# Side-chain swaps in a minibinder against nsrH

The target was the HTH iclR-type domain of the transcriptional coactivator nsrH from Aspergillus novofumigatus: ASQVSEILACLRWLGEFQILACIPLMGSAPIKDIADLTNVPESRLRRIIRLTATAGFLREPERDHVAHTPL

The starting design was a 94-residue minibinder: HRPPTRADRRVAKLVRPGVRLWQKDLKKVIRAGTDLAAAGVSVADTVRALRRGFSRMMRRYKKYVVKINAIIDGVPDPKERRETLAFRIRELAA

Here is the predicted structure of the unmutated complex.
């Protein structure tokens, strides 16, 4: 129950700050670059990406990078 | 920052409806996941449903992203192309 609530909060946050639209459609981007572009705290973004990638919504193809899952 | 260019204006016309679409879709995905959890559906089944809804949302939003990327990629000057990309991001963050 708390696991689902945490996932939902992360998805809500990613939507509110337009993170998903800033992640490139092809390839990956450094998390720092995404944080800088969207004006969100990098540490918060990294944590949310980590949780949502573990749950299968995003990918971390290499350290401190984020990508969309294949569609 | 610079005044909006023609490319900026074309990008804005796609960004705004794209954001509205995926905000609506995301709210529906979140609401559906919330309802499943409240109904006592297992964590695994709830996450699976969330992932399916999220993937469908992303496929619909991708149509806007493809068009936006085509506009940006079509800007011949690399400096102007980077500026159009920055404009897209600022439009999203507004």
């Amino acid at each position: 129950a708390s696991q689902v609530s945490e996932i939902l909060a992360c998805l809500r946050w990613l939507g509110e700050f337009q993170i998903l639209a800033c992640i490139p459609l092809m390839g990956s981007a450094p998390i720092k670059d995404i944080a800088d572009l969207t004006n969100v705290p990098e540490s918060r973004l990294r944590r949310i990406i980590r949780l949502t990638a573990t749950a299968g919504f995003l990918r971390e193809p290499e350290r401190d990078h984020v990508a969309h899952t294949p569609l | 920052h610079r005044p909006p260019t023609r490319a900026d204006r074309r990008v804005a016309k796609l960004v705004r409806p794209g954001v509205r679409l995926w905000q609506k879709d995301l709210k529906k995905v979140i609401r559906a996941g919330t309802d499943l959890a409240a109904a006592g559906v297992s964590v695994a089944d709830t996450v699976r449903a969330l992932r399916r809804g999220f993937s469908r949302m992303m496929r619909r939003y991708k149509k806007y992203v493809v068009k936006i990327n085509a506009i940006i990629d079509g800007v011949p000057d690399p400096k102007e192309r980077r500026e159009t990309l920055a404009f897209r991001i600022r439009e999203l963050a507004a």

The site was largely hydrophobic. From binder helix 1, W22, L26 and I30 covered target L8, L11, R12 and L20. Helix 2 ran from target Q3 and V4, past target F57, to the target loop residues L25, H68 and L71, with binder F54 lying among target L11, L20 and F57. Helix 3 placed I89 against target L37 and L92 against target A21.

All structures and binding effects described here were computed, not measured. Each variant was compared with the parent sequence, meaning the best design up to that point. Residues belong to the binder unless marked as the target's.

1. L50I left predicted binding about the same. In helix 2, isoleucine rested against target L8 and F57 just as leucine had, suggesting that this hydrophobic patch accepted either branching pattern. Elsewhere, R51 gained a hydrogen bond to the backbone of target A55, while I30 lost target L11. The swap was not kept.

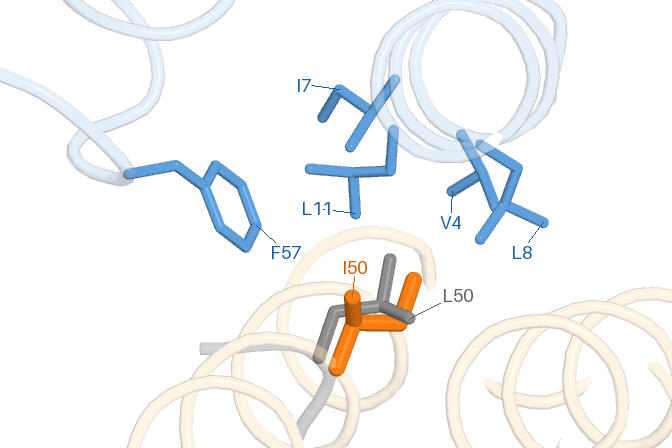
L50I is shown with target V4, I7, L8, L11 and F57, with the old side chain gray, the new one orange and target residues blue. Only one of the repeated predictions is pictured each time, with dashes for its possible hydrogen bonds; the text goes by what most predictions agree on, which may be fewer bonds.

2. I30M+K62L also made no clear difference to predicted binding. Methionine in helix 1 retained target L8 and R12 but gave up target L11. In helix 2, leucine met target L25 as lysine had, so that contact probably relied on the hydrocarbon part of lysine more than its charge. The parent sequence stayed.

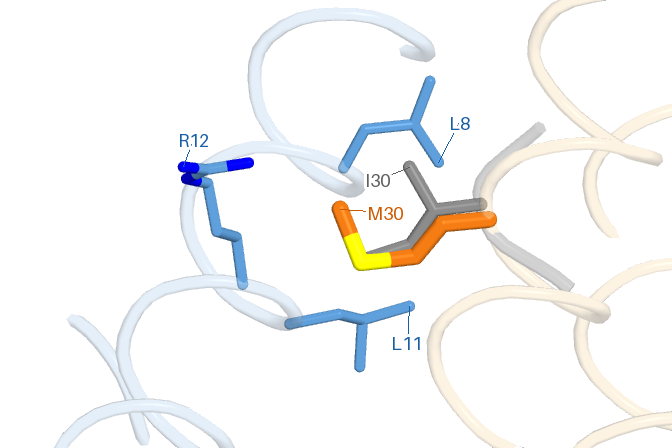
I30M is shown beside target L8, L11 and R12.

3. I89R was predicted to strengthen binding. This helix 3 position lay against target L37 both before and after, so the contacts did not explain the gain. Arginine can lay its carbon chain along a leucine while leaving its charged tip in water, which may have suited the spot. The variant became the parent sequence.

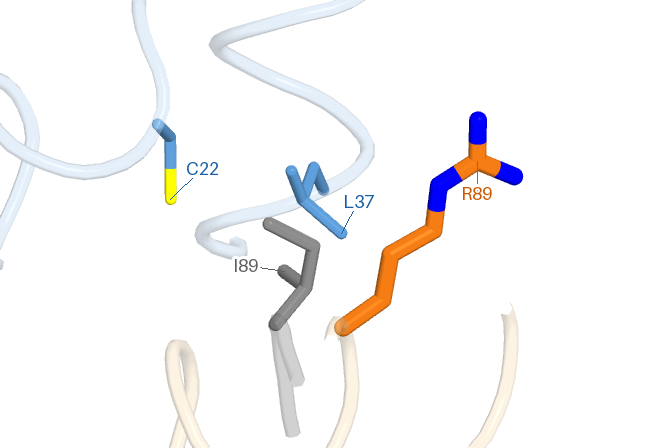
I89R is shown with target C22 and L37.

4. V65F+A94H gave a probable loss in predicted binding. The larger phenylalanine in helix 2 still reached only target L25, and the terminal histidine merely grazed target Q18, as alanine had. Other contacts shifted, with V43 leaving target Q3 and Y61 reaching target L25. The added bulk may have nudged helix 2, but neither swap was tested alone. Both were dropped.

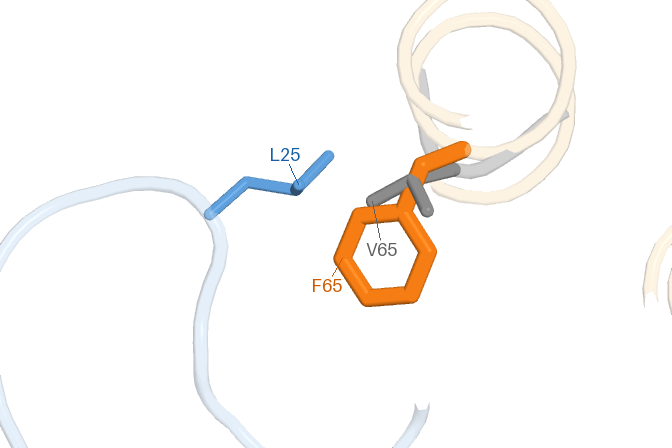
V65F is shown next to target L25.

5. A44E+L50I was predicted to be roughly neutral. Position 44 in helix 2 had no consistent target partner as either alanine or glutamate, and isoleucine again preserved the contacts with target L8 and F57. Q23 gained a hydrogen bond to target Q18, while K62 slipped off target L25. Neither swap was carried forward.

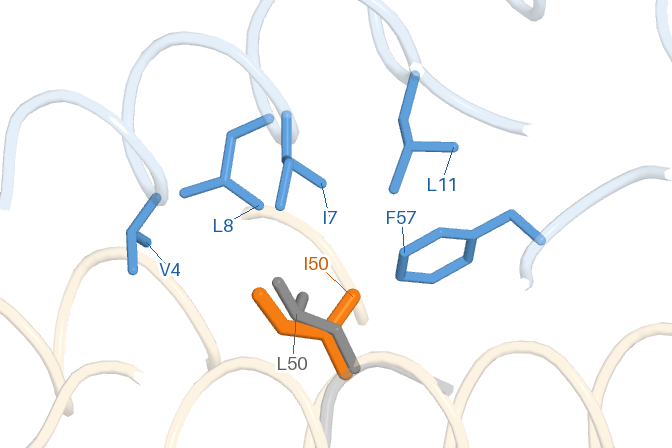
L50I is shown among target V4, I7, L8, L11 and F57.

6. L50V+L92A produced a predicted gain. Valine still reached target L8 and F57, and alanine in helix 3 still touched target A21. New backbone hydrogen bonds linked A92, A93 and A94 to target Q18. Smaller side chains may have let the end of the binder settle closer, although the credit could not be divided between them. Both joined I89R in the parent sequence.

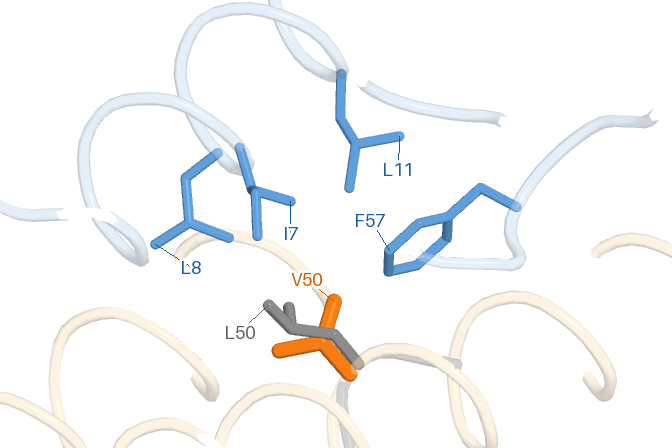
L50V is shown with target I7, L8, L11 and F57.

7. With Q23T+V50L, predicted binding held level. The shorter threonine in helix 1 lost glutamine's hydrogen bond to target Q18, and the bonds from A93 and A94 disappeared too. Leucine covered the same target L8 and F57 as valine, while V47 picked up target F57. Those hydrogen bonds were apparently dispensable, or offset by new packing. The parent sequence was retained.

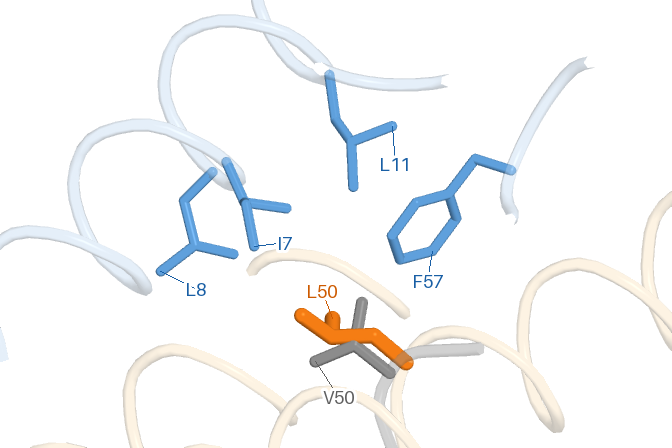
V50L is shown with target I7, L8, L11 and F57.

8. R51F+K62Y was predicted to weaken binding. In helix 2, phenylalanine kept arginine's contacts with target G56 and F57, and tyrosine added target M26 to lysine's partners, target L25 and L71. In helix 3, however, R89 left target L37 and A92 lost its bond to target Q18. Fitting two rings on one helix may have displaced the other helix. The pair was discarded.

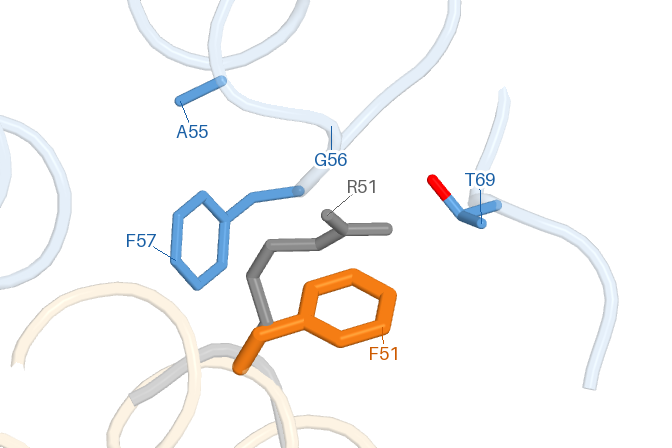
R51F is shown near target A55, G56, F57 and T69.

9. G33P+K62I caused a large predicted loss. G33 had lain at the fringe of target L8, and K62 against target L25 and L71, but the variant could not be placed reliably on the target, leaving its contacts unknown. Proline was the likelier cause, since it lacks a backbone NH and could have distorted helix 1, though isoleucine could not be ruled out. Neither was kept.

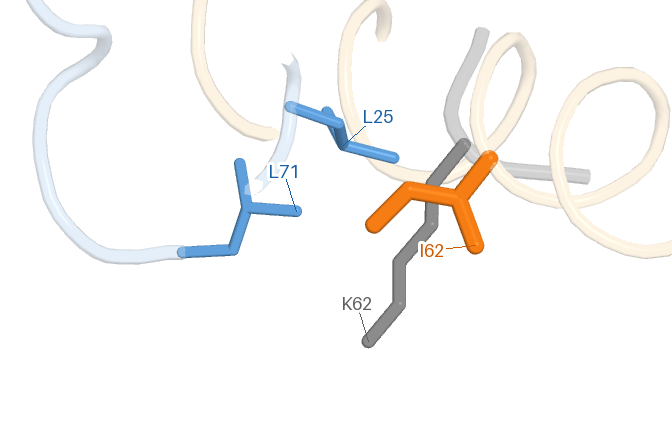
K62I is shown with target L25 and L71.

10. K62Y alone left predicted binding essentially unchanged. Tyrosine lay against target L25 and L71, like lysine, and A92 again lost its bond to target Q18. Because variant 8 had the same parent sequence, its loss now pointed to R51F, either by itself or in combination with tyrosine. Lysine stayed.

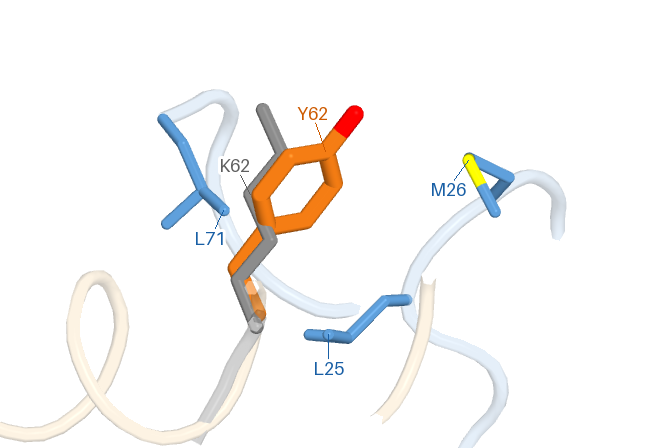
K62Y is shown beside target L25, M26 and L71.

11. V43E+A92I brought neither a predicted gain nor a loss. Glutamate in helix 2 kept valine's contact with target V4 and added target A1, hydrogen bonding to its backbone. Isoleucine extended from target A21 to target C22, but all three backbone bonds to target Q18 vanished, and R89 left target L37. These changes may have cancelled out, and the parent sequence stood.

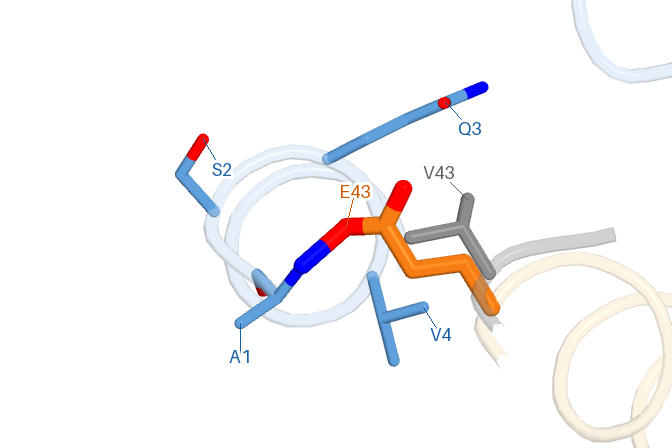
V43E is shown with target A1, S2, Q3 and V4.

12. Q23S+L26E was predicted to weaken binding greatly. In helix 1, serine lost the hydrogen bond to target Q18, and position 26 moved from target L11 to target L20. I30, T46 and V50 each lost a partner as well. Since variant 7 had tolerated losing the Q23 bond, the more plausible cause was the cost of placing a charged glutamate among leucines, away from water. Both swaps were dropped.

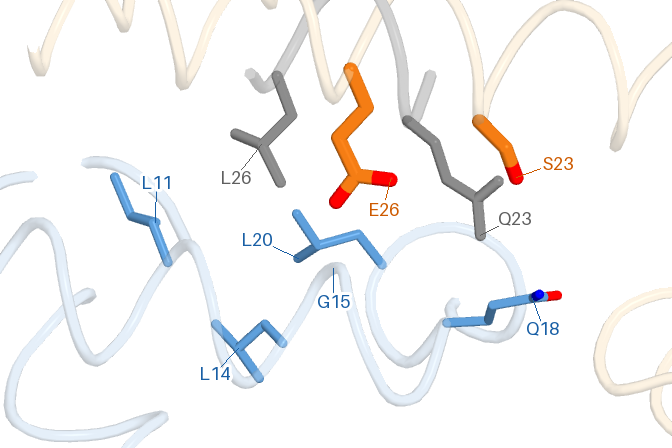
Q23S+L26E is shown with target L11, L14, G15, Q18 and L20.

13. V19K+W22M gave a predicted gain. In helix 1, lysine only brushed target Q18 and A21, as valine had. Methionine kept target L20 but shed tryptophan's contacts with target A21 and H68. R59, Y61 and A92 gained target L71, A21 and C22, respectively, while the backbone bonds to target Q18 were lost. A slimmer, flexible side chain at 22 may have eased nearby packing, but its effect was not isolated. Both swaps entered the parent sequence.

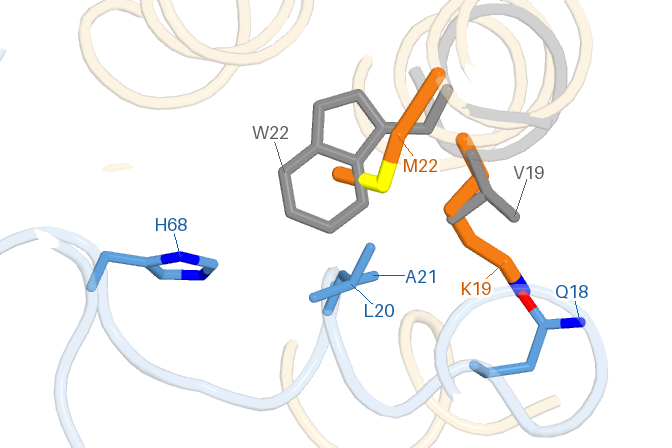
V19K+W22M is shown with target Q18, L20, A21 and H68.

14. S55M+Y61L had little effect on predicted binding. Serine had only skimmed target L71, whereas the longer methionine reached target T69. Further along helix 2, leucine failed to maintain tyrosine's contact with target A21. One contact seemed to have been traded for another, and the swaps were not adopted.

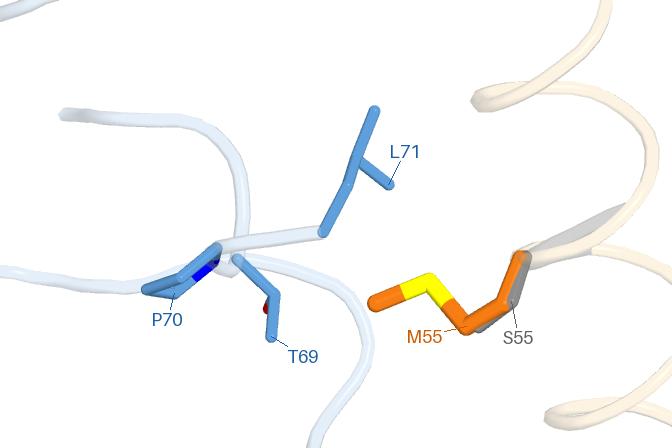
S55M is shown near target T69, P70 and L71.

15. R88I was predicted to bind about as well as the parent sequence. Arginine in helix 3 had made only glancing contact with target A21, and isoleucine found no lasting partner, so the added hydrophobic surface apparently had nothing to cover. Q23 lost its bond to target Q18, while K19 gained contact there. Arginine was retained.

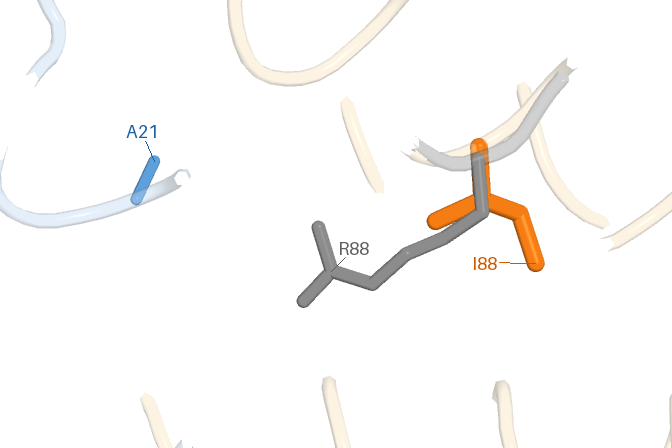
R88I is shown with target A21.

The best design overall was variant 13, which carried V19K+W22M+L50V+I89R+L92A. It showed a large predicted gain over the start, with a confidently modelled interface. Its sequence was: HRPPTRADRRVAKLVRPGKRLMQKDLKKVIRAGTDLAAAGVSVADTVRAVRRGFSRMMRRYKKYVVKINAIIDGVPDPKERRETLAFRRREAAA

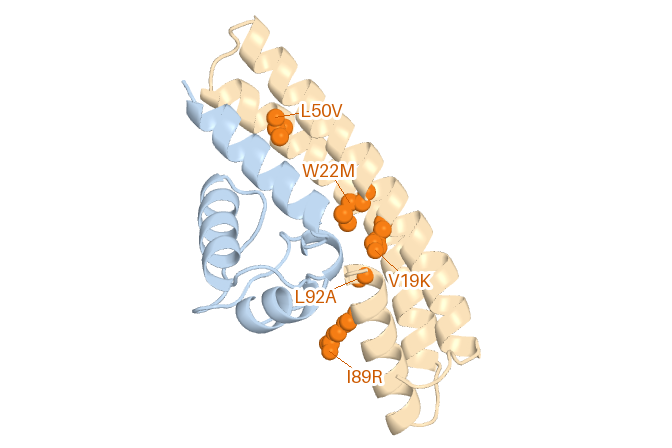
The whole final complex is shown with the target pale blue, the binder pale orange and the side chains that differ from the start as orange spheres.

Against this target, the predictions favored a broad hydrophobic face. M22, L26 and I30 covered target L20, L11 and R12, while V43, T46, V50 and the aromatic F54 followed target V4, L8, L11 and F57. Position 50 accepted valine, leucine or isoleucine. M58 and V65 met target H68, L71 and L25, and Y61 met target A21.

Long, charged side chains suited position 51 by target F57, positions 59 and 62 by target L71, and position 89 by target L37, where arginine gave the only predicted gain traced to a single swap. The other gains came from pairs that included smaller side chains at 22, 50 and 92, ending with A92 against target A21 and C22 and A93 against target L37 and T38. Hydrogen bonds to target Q18 did not consistently track predicted binding, and neither did added contacts.

The predictions argued most strongly against a negative charge at 26 and proline at 33, less strongly against an aromatic ring at 51, and only tentatively against one at 65. Each of these cautions was inferred from a paired swap.